# Shaping a helical minibinder against a bacterial oxidase-domain protein

The target is a bacterial pyridoxamine 5'-phosphate oxidase N-terminal domain-containing protein: MTIMRSKEDLRALYGHPKPIPTNKVIDHVDDYCQRFIALSPFLVLSTQGKDGLVDISPRGDAPGFVEIENKISLLIPDRRGNNRIDTLENLIENPAIGILFLVPGMDETLRIQGVAEIETDSELCAHFSVQNKTPKSIIRVKAQEVYFQCAKALMRSKLWAGDYAIERSSFPAMGEIMKAHTQLDGPAETREEMLERYKDMMY

The starting binder has 71 residues: MSERERRRERRREILRLILERLIEVQVELVELGARNNPEDEELHRELLKIFRAAHKAHREATYRVWEEMSQ

Co-folded model of the target and the binder:
């Protein structure tokens, strides 16, 4: 049997973690976590709606875009996207949220798990305006489990060293991919056309 | 490296240094709020308004420098 189906058998295969891996989880953002969050220009959100399907949503902005309200509360602006609001819809059905923060140049990452709500106060949203573009909502996260993850994955992948960076032109433009996936009529959007369109859509 | 490029690099470095100071301020403001002292609540609220204004301005300036580097 090759499929693992019980927690007991899984522990028999892996053993039990030592105290440091078990005890490193804290219930708030301390000074170290606050500094990491403030340096981060990029994070990934994980949410799950009533149908049980997990969503993954990247968020990116200048460092400091996530504001720390207090030791358990973070504010993440919901920037302009493609108007698929799967993350927000999931949070209405199930407030559970996972967050992975990345800081370029650091191979360690920060994980936060907790619950979130969608805040629409106009003054708070205006605080997060960029180029006179105001986010329609703010995701307020109440942190429950907070811990740093070790550097091994990013070290193995050399993510910040760039060793595996490709020339973008060696991969098809997203217009070609979207045409294939959505069966759109007419010529596919070029990368240059997409970049020009994006100039007014980033926020 | 051209003089124009050197000026862009210096502006980026200045913004990075300012971010480091803003992070320190944010850490101290979070600590002030966590003390849960009623006499400090109004002070914390007013200082948070100042921090948020400075943080927003820094965010806008950082984006402008980024746009210049993308040209």

The binder's first helix lies against the target helix around Arg35 and the stretch from Ile68 to Lys71. Its second helix passes target Gly64 and Glu67, reaching His127 to Gln131 and Tyr203. All structures and outcomes here come from computation rather than experiment.

## 1. G33K+R35S

Problem: What does G33K+R35S do at the end of the first helix?

Solution: The candidate ranks better and is carried forward. Binder Lys33 grazes target Asn70, where glycine had no lasting contact. Position 35 has no steady partner in either form, and binder Val27 loses its packing on target Asp31. These contacts hardly explain the gain.

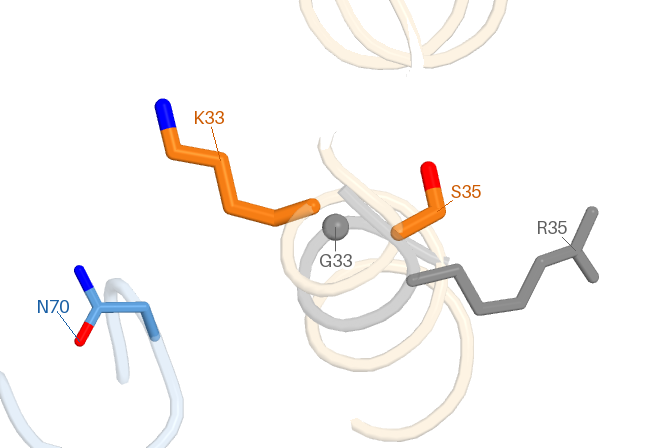
G33K+R35S near target Asn70, with old side chains gray, new ones orange and target residues blue. The close-ups each come from a single predicted structure, whose polar contacts are dashed; only those that persist from model to model count as bonds in the text.

## 2. E31D+L48K+K56H+E60Y

Problem: How does E31D+L48K+K56H+E60Y compare with the best design so far?

Solution: It ranks far worse and cannot be placed reliably. Binder Glu31 had paired with target Lys71, Lys56 with Ser129, and Glu60 with Val130 and the Gln131 backbone. Shortening one acid and making another aromatic may disrupt these contacts, though no single mutation can be blamed.

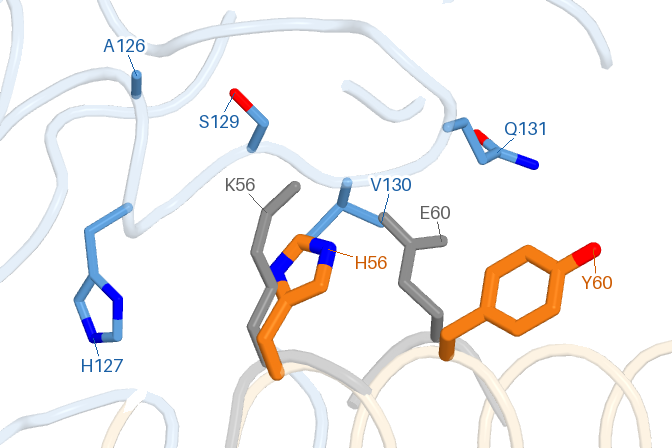
K56H+E60Y beside target His127, Ser129, Val130 and Gln131.

## 3. R11K+A34D+T62V+E67K

Problem: What about R11K+A34D+T62V+E67K, spread over both helices?

Solution: This candidate is predicted to bind better, and all four mutations stay. Binder Asp34 keeps alanine's packing on target Lys71 and adds a salt bridge, a plausible source of the gain. Binder position 62 still just brushes target Ala62, while 11 and 67 have no steady partners.

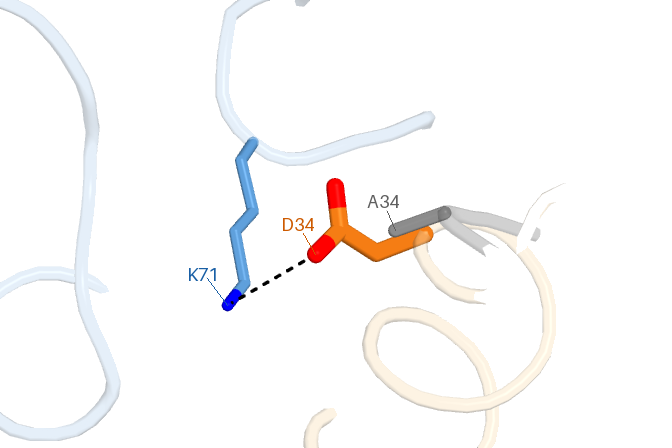
A34D beside target Lys71.

## 4. V27Y+F51L+R59L+V62F

Problem: Where does V27Y+F51L+R59L+V62F land?

Solution: It ranks far worse, with no dependable model of the complex. Binder Val27 had rested on target Asp31 and Arg35, where tyrosine may be too bulky. A leucine side chain also cannot supply binder Arg59's hydrogen bond to the target His127 backbone.

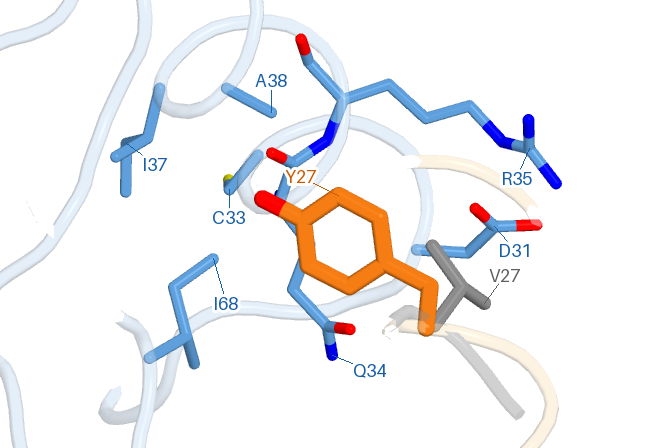
V27Y laid onto the earlier design's pose, near target Asp31, Gln34 and Arg35.

## 5. Q26L+V27H+Y63W

Problem: Does Q26L+V27H+Y63W help or hurt?

Solution: Predicted binding is far worse, and the binder's placement is uncertain. Leucine cannot reproduce the hydrogen bond from binder Gln26 to the target Ile68 backbone. The larger His27 and Trp63 may also fit poorly where their predecessors met target Arg35 and Tyr203, respectively.

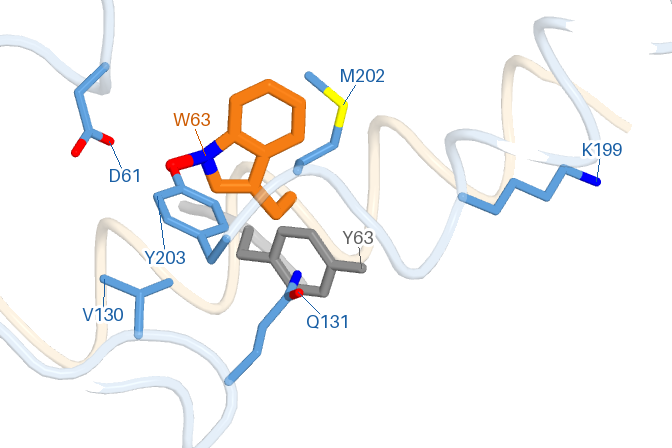
Y63W among target Val130, Gln131, Met202 and Tyr203.

## 6. R8I+R10E+R64D

Problem: What follows when R8I+R10E+R64D replaces three arginines?

Solution: The candidate ranks better and becomes the best design so far. Binder positions 8 and 10 remain without steady contacts, Asp64 now grazes target Gln131, and binder Tyr63 gains packing on target Val130. That packing or the reduced positive charge might help, but the cause is unclear.

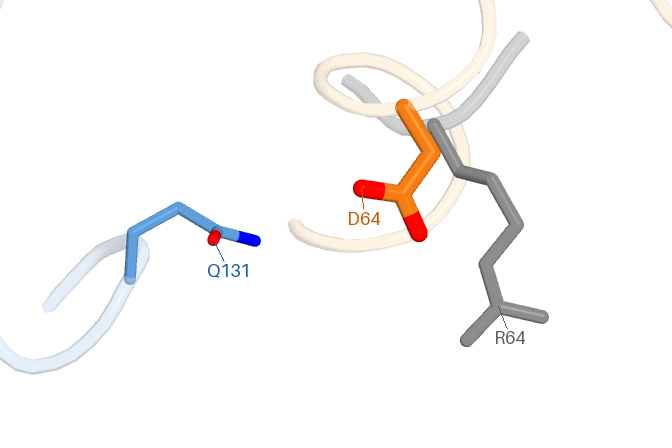
R64D beside target Gln131.

## 7. H55K+D64E+S70L

Problem: How does the second helix respond to H55K+D64E+S70L?

Solution: The ranking is about the same, so these mutations are dropped. Binder Lys55 keeps histidine's hydrogen bond to the target Gly64 backbone and adds a salt bridge to target Glu67. Binder Glu64 hydrogen-bonds to target Gln131, while binder Tyr63 trades target Val130 for Lys199 and Met202. Extra contacts need not improve a prediction.

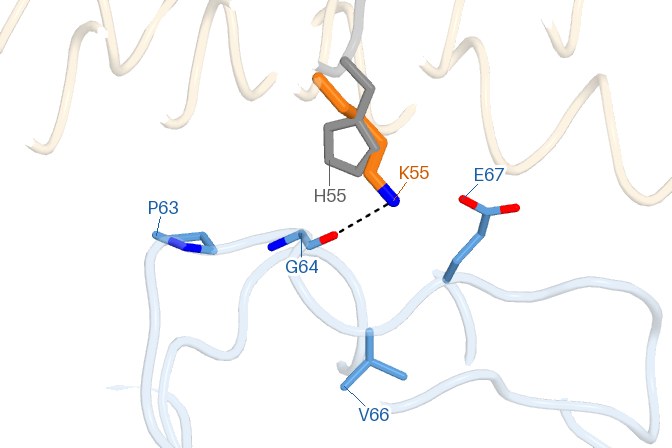
H55K near target Gly64 and Glu67.

## 8. I23L+V27L+K33G

Problem: What does I23L+V27L+K33G do along the first helix?

Solution: It is predicted to bind far worse. Binder Leu23 keeps target Arg35 and Ala38 but loses Leu39, suggesting that isoleucine's branching suits this patch. Binder Leu27 adds packing on target Gln34, while Gly33 gives up light contacts with target Glu69 and Asn70. Either loss could contribute.

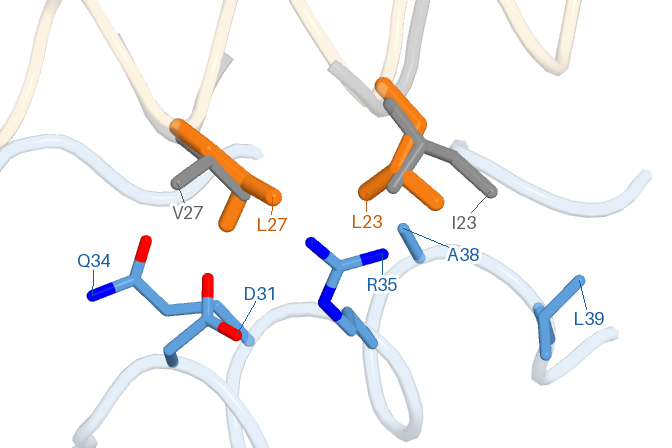
I23L+V27L against target Gln34, Arg35, Ala38 and Leu39.

## 9. Q26I+K33L+R59K+Y63N

Problem: How does Q26I+K33L+R59K+Y63N fare?

Solution: It ranks far worse, and no trustworthy arrangement emerges. Binder Gln26 and Arg59 had both hydrogen-bonded to the target backbone, which isoleucine's side chain cannot do and lysine may do less well. Asparagine also lacks the ring that binder Tyr63 laid against target Val130, Gln131 and Tyr203.

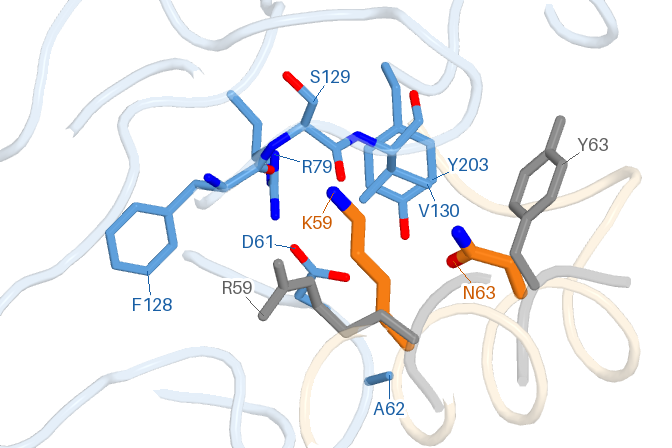
R59K+Y63N laid onto the earlier design's pose, near target Arg79, Val130 and Tyr203.

## 10. R21G+V27L+H55A

Problem: What should we expect from R21G+V27L+H55A?

Solution: Predicted binding is better, and all three are kept. Binder Leu27 extends valine's contact with target Arg35 to Asp31 and Gln34. This may outweigh Ala55 losing the bond to target Gly64, and binder Glu31 nearing the like-charged target Asp31. Position 21 has no steady contact either way. Leu27 alone therefore seems unlikely to explain candidate 8.

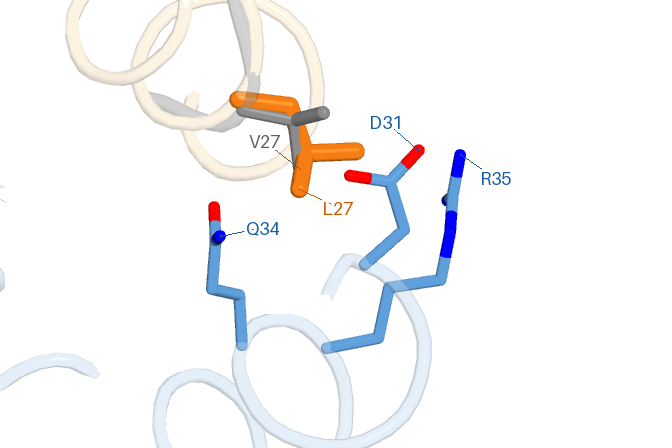
V27L against target Asp31, Gln34 and Arg35.

## 11. H58I+R59M

Problem: What happens with the neighbouring pair H58I+R59M?

Solution: The candidate ranks far worse and has no reliable placement. Binder His58 had only brushed target Pro63, whereas Arg59 bonded to the target His127 backbone. Methionine's inability to donate that hydrogen bond is a possible cause, though the two mutations are not separated.

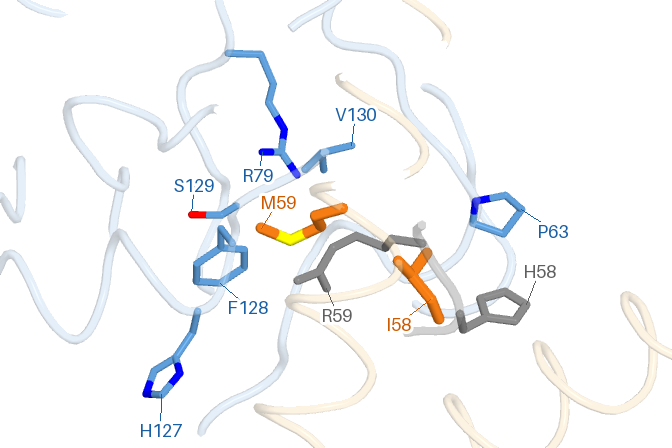
H58I+R59M laid onto the earlier design's pose, near target Pro63, Arg79 and His127.

## 12. E24Y+Q26D+E31W

Problem: Which way does E24Y+Q26D+E31W move the prediction?

Solution: It ranks far worse, leaving the complex poorly defined. The aromatics cannot form the salt bridges from binder Glu24 and Glu31 to target Arg35 and Lys71. Aspartate, shorter than binder Gln26, may also miss the target Ile68 backbone.

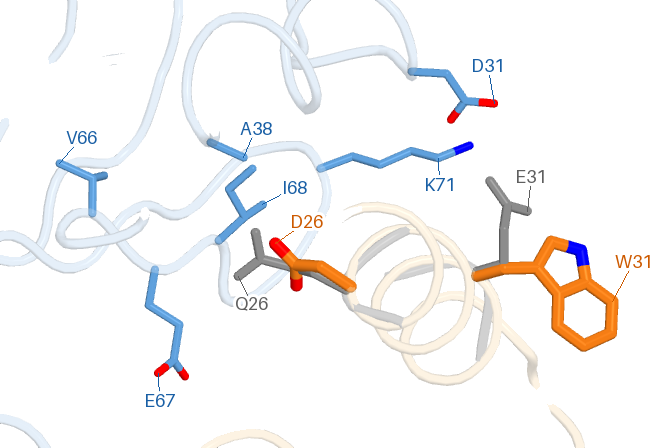
Q26D+E31W near target Asp31, Ile68 and Lys71.

## 13. V30Q+D34R+W66I

Problem: What comes of V30Q+D34R+W66I?

Solution: Binding is predicted to be far worse, with no convincing fit. Binder Val30 had nestled among target Gln34, Ile68, Asn70 and Lys71, perhaps too snugly for glutamine. Binder Arg34 reverses the charge facing Lys71, and isoleucine may not replace binder Trp66 against target Met202.

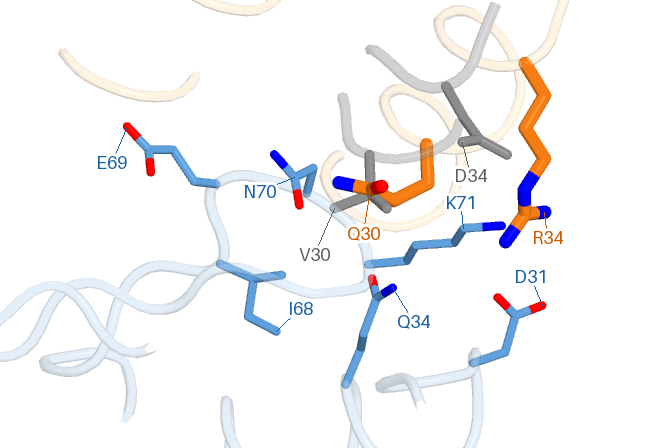
V30Q+D34R near target Gln34, Ile68, Asn70 and Lys71.

## 14. L19I+L48V+R59E

Problem: How does L19I+L48V+R59E, with its charge reversal, compare?

Solution: It ranks far worse. Binder Glu59 turns a like-charge encounter with target Arg79 into a salt bridge and packs against target Val130, but loses the His127 backbone bond and approaches the target's acidic Asp61. Binder positions 19 and 48 keep their contacts, so this trade is the likeliest cause, although packing elsewhere also shifts.

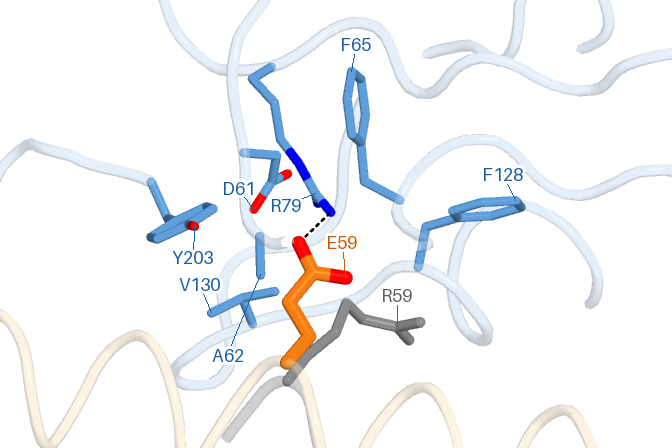
R59E among target Asp61, Arg79 and Val130.

## 15. L27Y+D34W+R52K

Problem: What is the effect of L27Y+D34W+R52K?

Solution: This candidate is predicted to bind far worse. Binder Tyr27 retains target Asp31 but loses Gln34 and Arg35. Binder Trp34 forfeits the salt bridge to target Lys71, and Lys52 loses arginine's bonds to target Glu67 and His127. A new bridge from binder Arg59 to Glu67 apparently cannot compensate.

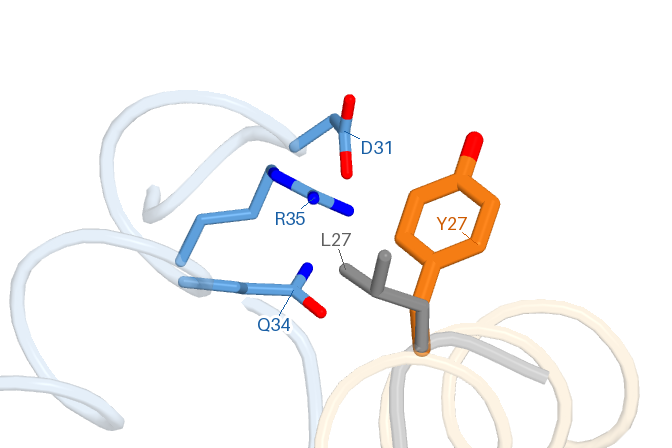
L27Y beside target Asp31, Gln34 and Arg35.

## What this target wants

The overall best is candidate 10, which includes the mutations of candidates 1, 3 and 6. It ranks far better than the start, and its interface is confidently predicted.

Its sequence is: MSERERRIEEKREILRLILEGLIEVQLELVELKDSNNPEDEELHRELLKIFRAAAKAHREAVYDVWKEMSQ

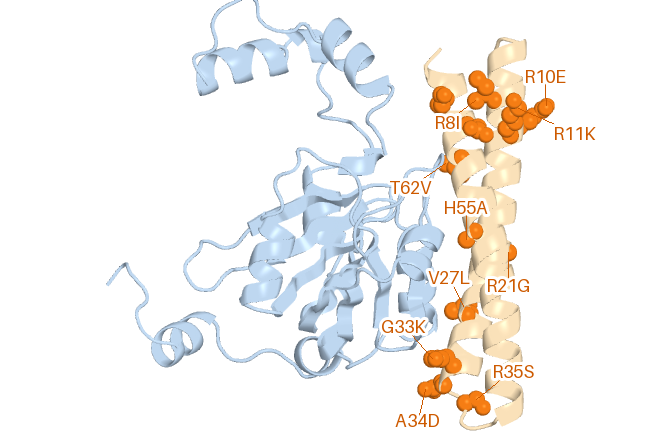
The final complex, with the target pale blue, the binder pale orange and side chains that differ from the start as orange spheres.

Because the mutations came in groups, preferences at single positions are inferences. On the binder's first helix, the predictions favor aliphatic side chains: Leu19 on target Pro63, Ile23 and Leu27 on the helix around target Arg35, and compact Val30 beside target Ile68. Binder Gln26 supplies a hydrogen bond to the target backbone, while acids at 24, 31 and 34 meet target Arg35 and Lys71.

On the second helix, they favor Arg52 for target Glu67, Arg59 and Glu60 for the target backbone at His127 and Gln131, and aromatic Tyr63 and Trp66 for target Tyr203 and Met202. Binder His55 appears dispensable. The predictions argue against tyrosine at 27, replacing the first helix's acids with aromatic or basic residues, and giving up Gln26 or Arg59, even for a new salt bridge.